# Substitutions in a nanobody against Ribonuclease PH

The target is Ribonuclease PH, or possibly one domain of it. The site combines a stretch of helix with several neighbouring loops.

Target sequence: MKRTAVLRRLRRAARDAGVSYDVVELTNHTGVVVGGVRSTLGRHTEIDDVTVRKFFDQYATVLGKGWWR

Starting nanobody (VHH): QVQLVESGGGLVQTGDSLRLSCAASGRTFSRYRMGWFRQAPGKERELVAAIIANGRYTYYADFAKGRFTISRDNAKNMLYLRMSSLKPEDTAVYYCAAFKPSGSLRYAENAAYWGQGTQVTVSS

A model of the two together, with the target as the first chain:
Amino acid sequence: MKRTAVLRRLRRAARDAGVSYDVVELTNHTGVVVGGVRSTLGRHTEIDDVTVRKFFDQYATVLGKGWWR
Amino acid sequence: QVQLVESGGGLVQTGDSLRLSCAASGRTFSRYRMGWFRQAPGKERELVAAIIANGRYTYYADFAKGRFTISRDNAKNMLYLRMSSLKPEDTAVYYCAAFKPSGSLRYAENAAYWGQGTQVTVSS
């Protein structure tokens, strides 16, 4: 999945859920904070599906389990 | 800022059903995650149910699962709690809450706005 599509999907889900979405560019990663939940995403143009699902699942406490399905 | 007004509480018998309503004032109701909390005498305020801003996802406390249903109508700025199979232990003041944009839906400290509460009393 394209990195830009991953971030766009997460931002849209945050907006629709009523939670904040913030991005902080770090030295080697992008920091992404959704509803106060922090995680990072690598800067590869393409991200494999397993990594995408693990990344999305980290926000389940503010977006709901399986929100990305 | 959002003002919240609960209604629909009252005295009911064990096994009865009751529907609580929460009227929100403000154009931004549809942007808030919303929830119902309750507080019995001598107890801390506890989550009953929560719903995200677009209504697509709901969360229930264990005691509420299968008996209570949270819903929202964003066009009318209304939040609802339908309660069925009521028990004496459901006796409490029920509060409508609008959540801050961050933090878990489980905790009262993450609410930004509260209603005044509506009393529900379930007799034996």

Numbering is sequential along each chain and follows no antibody scheme. Every structure and every effect described here is computed, not measured.

Initially, the binder's CDR2 meets the helix: I52 and A53 lie against target A17, and N54 against target D16. Across the target's loops, binder R33 covers G18 and V19, binder Y57 rests on G64, and CDR3 reaches V19, S20 and G35. Each variant is made from the parent, meaning the best design so far.

## A53G

In silico, the A53G variant's affinity declines relative to the parent. In CDR2, the alanine packs against target A17 and shares a backbone hydrogen bond with it. Glycine could still make that bond, yet no reliable pose emerges, which suggests that the methyl group or the stiffer backbone matters.

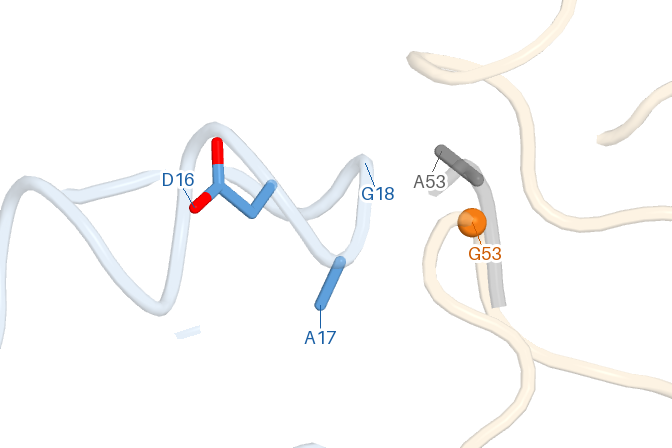
A53G beside target D16, A17 and G18, with the old side chain in gray, the new in orange and target residues in blue. These views use one predicted model apiece and draw its polar contacts as dashes; a bond that most other predictions lack is treated as absent in the text.

## R31N, A53M and P101T

Compared with the parent, the binder carrying R31N, A53M and P101T shows a predicted loss of affinity. R31 in CDR1 only grazes target G18, whereas A53 and P101 make backbone hydrogen bonds to target A17 and S20, respectively. The variant's placement is uncertain, and the three effects cannot be separated.

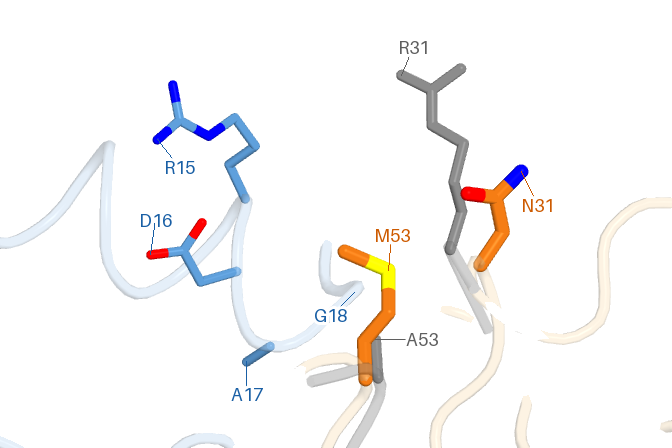
A53M and R31N near target R15 through G18.

## R31T, N54A and S102K

Together, R31T, N54A and S102K are predicted to reduce affinity sharply. Alanine shortens the residue lying on target D16, while lysine puts a long, positive side chain where serine meets target G35. Either could disturb the fit, but there is no dependable pose to check.

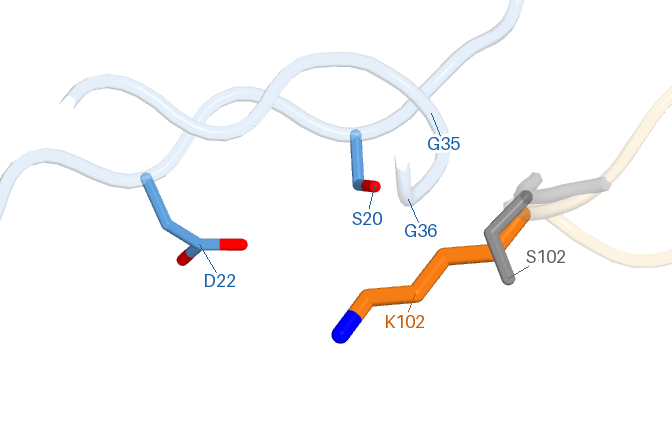
S102K overlaid on the parent's pose, near target S20, D22 and G35.

## P101G

After P101G, the binder is expected to bind much more loosely. This CDR3 proline rests on target V19 and S20 and restricts its own backbone. Glycine removes both side chain and restraint, which may be why the variant finds no settled position.

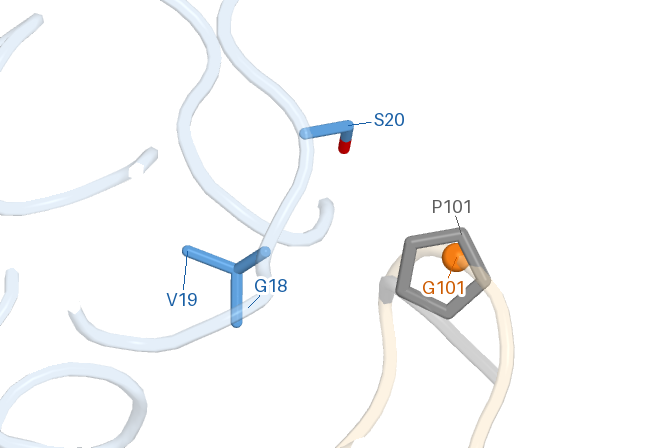
P101G overlaid on the parent's pose, beside target G18, V19 and S20.

## A53Y

In silico, affinity falls far below the parent's with A53Y, and no convincing complex forms. The backbone bond to target A17 holds this position close to the helix, probably too close to accommodate an aromatic ring.

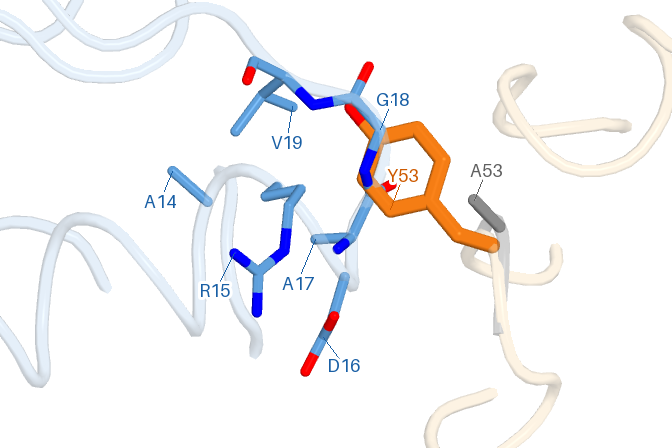
A53Y overlaid on the parent's pose, against target A14 through V19.

## R33Y

Relative to the parent, the R33Y binder shows a large predicted loss of affinity and cannot be placed reliably. The CDR1 arginine lies along target G18 and V19, a surface that a rigid ring may follow less well than a flexible chain.

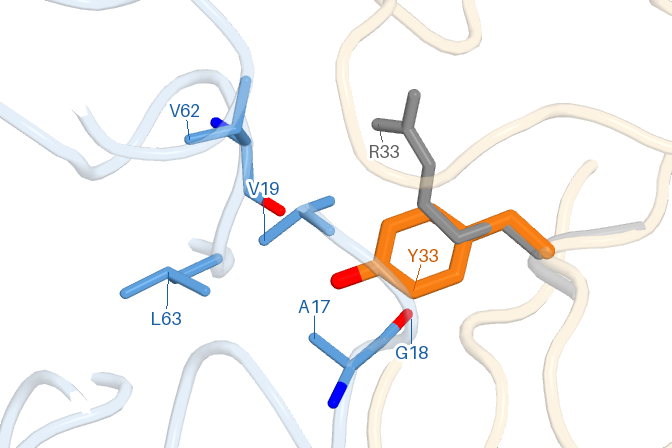
R33Y overlaid on the parent's pose, near target G18, V19 and V62.

## A53M

A53M alone is predicted to weaken binding greatly, leaving the pose unresolved. Methionine is hydrophobic and flexible, yet it cannot stand in for alanine against target A17. Taken with glycine and tyrosine, this suggests a space sized for a methyl group.

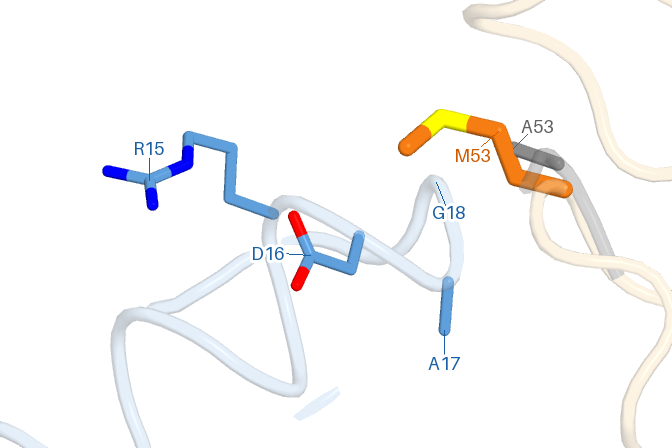
A53M beside target R15 through G18.

## L105Y

After L105Y, the binder is expected to bind more tightly. The CDR3 leucine has no lasting target contact, whereas tyrosine settles against target T61 and V62. Its longer, flatter side chain apparently engages this loop well enough to outweigh binder R33 losing contact with target G18. L105Y is carried forward.

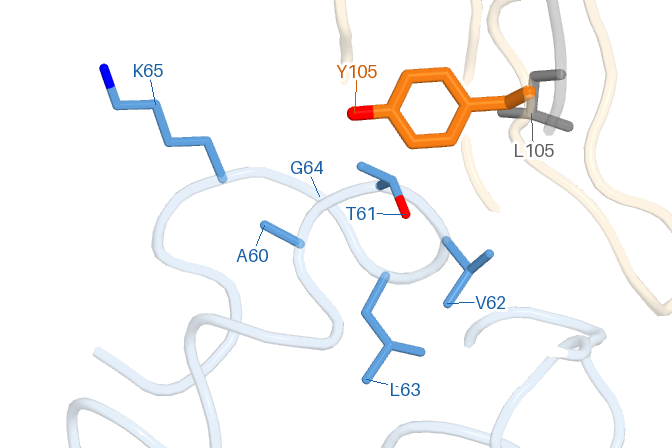
L105Y beside target A60 through K65.

## I52S

In silico, the I52S variant's affinity drops steeply from the new parent's, and its pose becomes uncertain. The CDR2 isoleucine provides a nonpolar contact with target A17, which a small, polar serine probably replaces poorly.

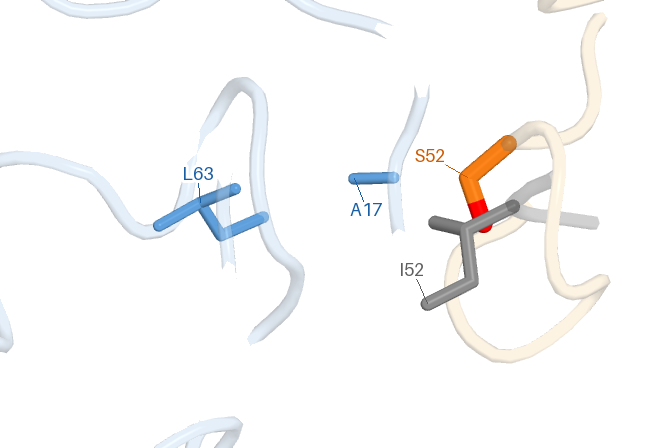
I52S near target A17 and L63.

## R33G, N54I and Y57E

Against the parent, the binder with R33G, N54I and Y57E shows a large computed loss of affinity. In the parent, R33 touches target V19 and N54 pairs with target D16, while Y57 now rests on target W67 and hydrogen bonds to its backbone. With all three altered and no trustworthy pose, the blame cannot be apportioned.

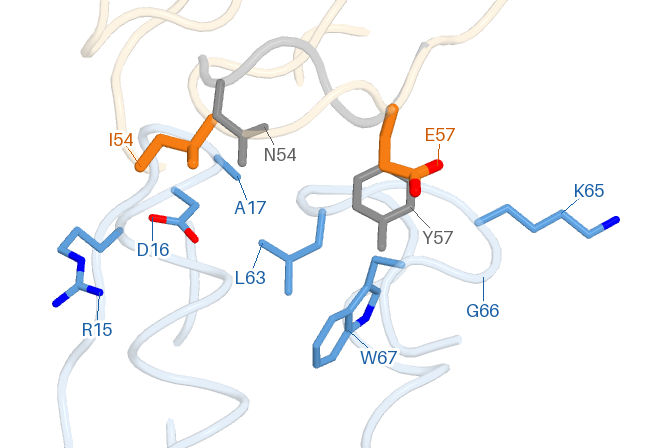
Y57E and N54I overlaid on the parent's pose, near target D16, L63 and W67.

## G103T

G103T is predicted to cut affinity substantially, with no clear binding arrangement. This CDR3 glycine bonds backbone to backbone with target G35. A branched threonine may obstruct that close approach or disfavor the loop shape it requires.

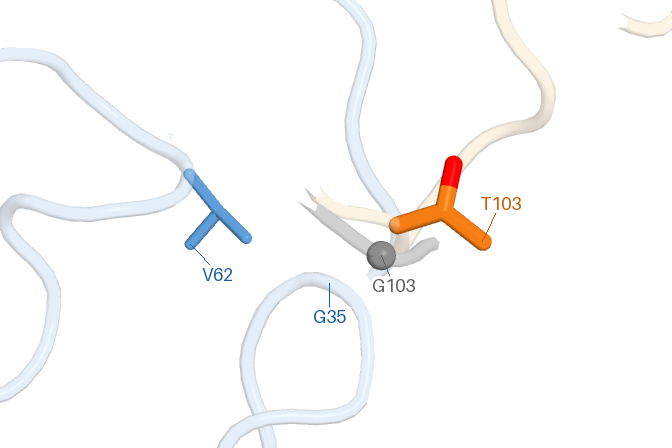
G103T overlaid on the parent's pose, near target G35 and V62.

## R33N

After R33N, modelled binding is far weaker and the pose is ill defined. Asparagine probably lacks the reach to cover target V19. Since tyrosine also fares badly, arginine's combination of length, flexibility and charge seems important here.

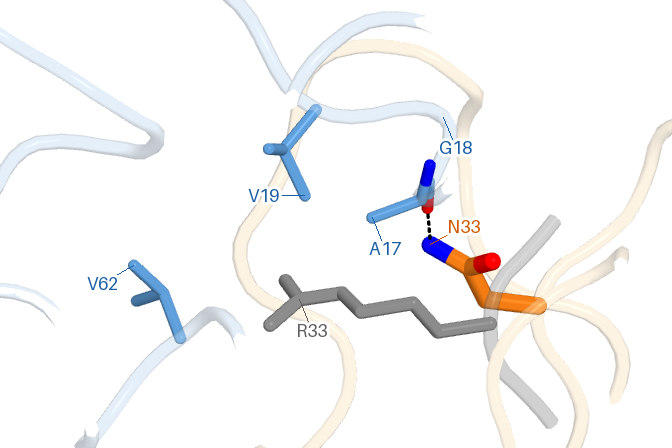
R33N near target A17, G18, V19 and V62.

## I52A, S102D and R106E

In silico, affinity improves greatly over the parent with I52A, S102D and R106E. Alanine retains the nonpolar contact with target A17. Aspartate stays against target G35 and adds hydrogen bonds to the backbone and side chain of target S20, both natural partners for a carboxylate. Glutamate just brushes target T61, where arginine had no steady contact.

Elsewhere, binder P101 loses its backbone bond to target S20, and binder Y57 gains packing against target A13, A17 and L63, perhaps using room vacated by isoleucine. No single substitution can take the credit, and all three are carried forward.

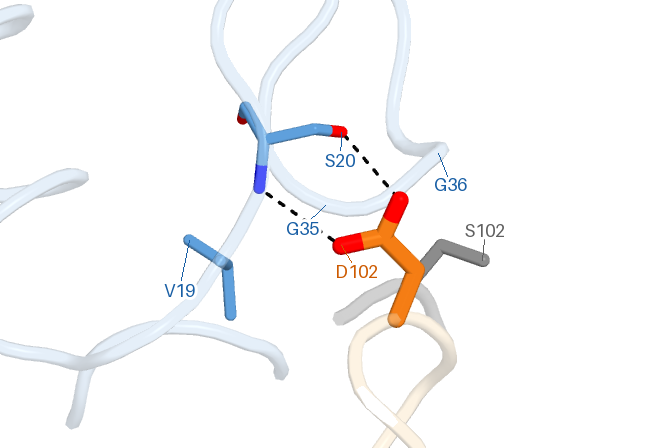
S102D beside target V19, S20, G35 and G36.

## A52F

Compared with this parent, the A52F binder shows a large predicted drop in affinity. Phenylalanine keeps target A17 and reaches target L63, and binder P101 regains its backbone bond. However, binder A53 loses its packing on target A17, and binder Y57 trades target A13 and A17 for G64. The ring seems to gain its contact by crowding its neighbours off the helix.

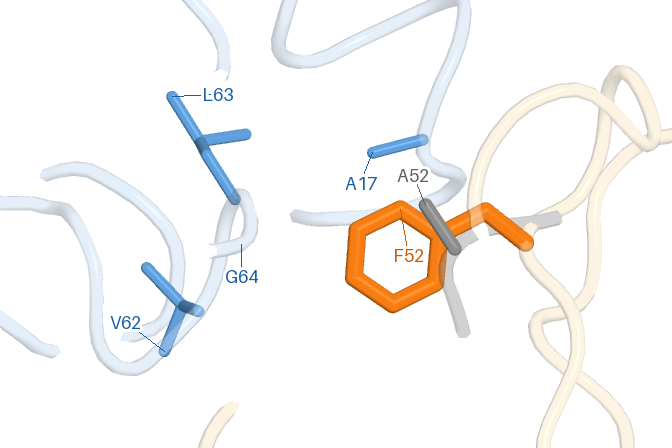
A52F among target A17, V62, L63 and G64.

## Y59N

Y59N is predicted to lower affinity markedly, leaving no reliable pose. This CDR2 tyrosine lies on target A60 and T61, and a short amide presumably cannot supply the same broad surface.

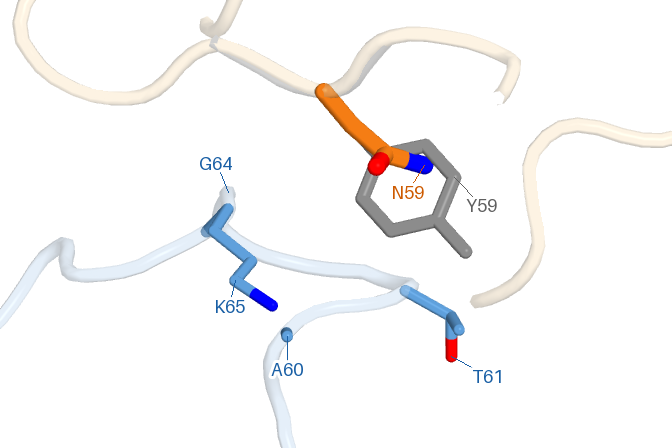
Y59N overlaid on the parent's pose, near target A60, T61, G64 and K65.

## P101R

After P101R, the binder is expected to hold the target more tightly. By now the proline only skims target G18 and V19, and arginine does likewise while also brushing target S20. These faint contacts do not explain the gain. P101R is carried forward.

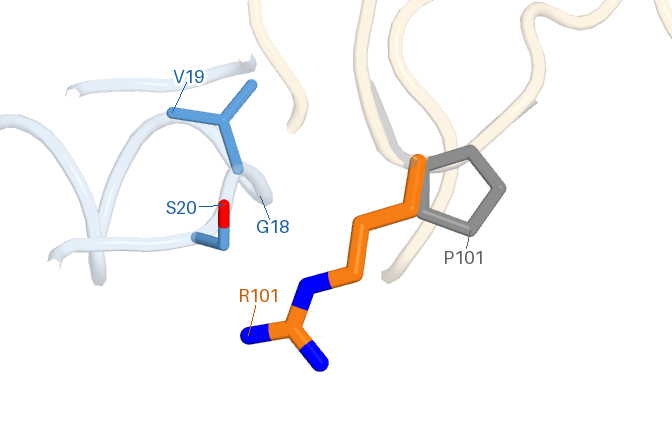
P101R beside target G18, V19 and S20.

## Y57L

In silico, the Y57L variant's affinity sinks far below the parent's, with no secure placement. The tyrosine bridges target A13 and A17 in the helix and target L63 and W67 in the loop. Leucine is hydrophobic too, but probably lacks the span and flat face to join them.

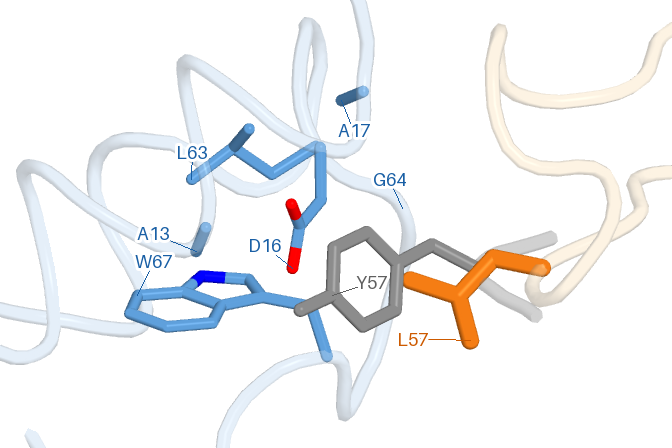
Y57L among target A13, A17, L63 and W67.

## D102Q, S104Q and E106S

In comparison to the parent, the binder bearing D102Q, S104Q and E106S shows a large modelled loss of affinity and no definite pose. S104 lightly touches target T61 and V62, and E106 grazes target T61. Disrupting the aspartate's hydrogen bonds to target S20 is a plausible cause, though no variant isolates it.

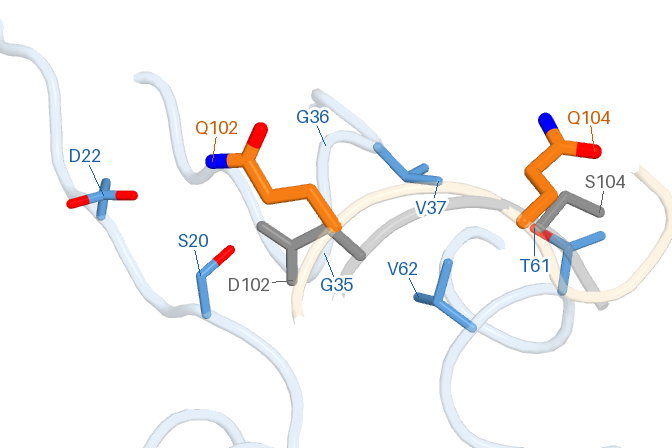
D102Q and S104Q near target S20, G35, T61 and V62.

## What this target wants from a binder

The best design carries I52A, P101R, S102D, L105Y and R106E. Its interface is confidently modelled, and it is predicted to bind far better than the starting nanobody.

Final sequence: QVQLVESGGGLVQTGDSLRLSCAASGRTFSRYRMGWFRQAPGKERELVAAIAANGRYTYYADFAKGRFTISRDNAKNMLYLRMSSLKPEDTAVYYCAAFKRDGSYEYAENAAYWGQGTQVTVSS

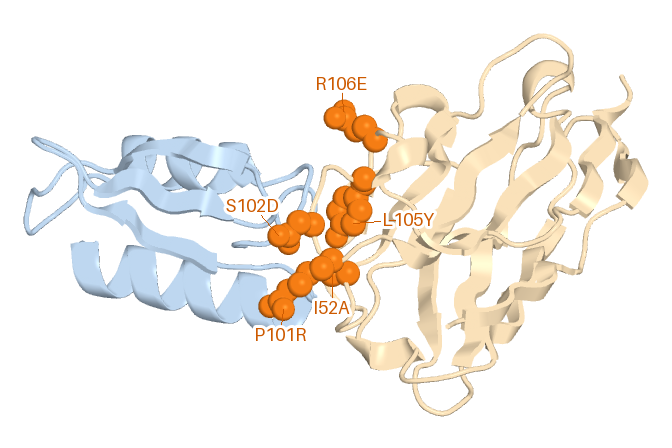
The final complex, with the target in pale blue, the binder in pale orange and substituted side chains as orange spheres.

At the helix, the predictions favor alanine at binder positions 52 and 53, with the aromatic Y57 bridging to the target's loop. Binder A53 and N54 make backbone bonds to target A17 and D16, and binder R56 forms a salt bridge with target D16.

Along the loops, they favor tyrosines at binder positions 59 and 105, covering target A60 through L63, with Y105 also hydrogen bonding to that backbone. Arginine suits position 33, where it lies on target V19 and bonds to the backbone of target V62. Glycine suits position 103 beside target G35. A short hydrogen bond acceptor at 102 appears to suit target S20, although that evidence comes from combined substitutions. Arginine is preferred at 101 in this setting, for unclear reasons. Binder framework K65 sits near target K65, a possible repulsion that remains untested.

The predictions disfavor serine or an aromatic ring at binder position 52, glycine or bulk at 53, glycine at 101 and threonine at 103. They also argue against replacing R33 or shrinking the tyrosines at 57 and 59.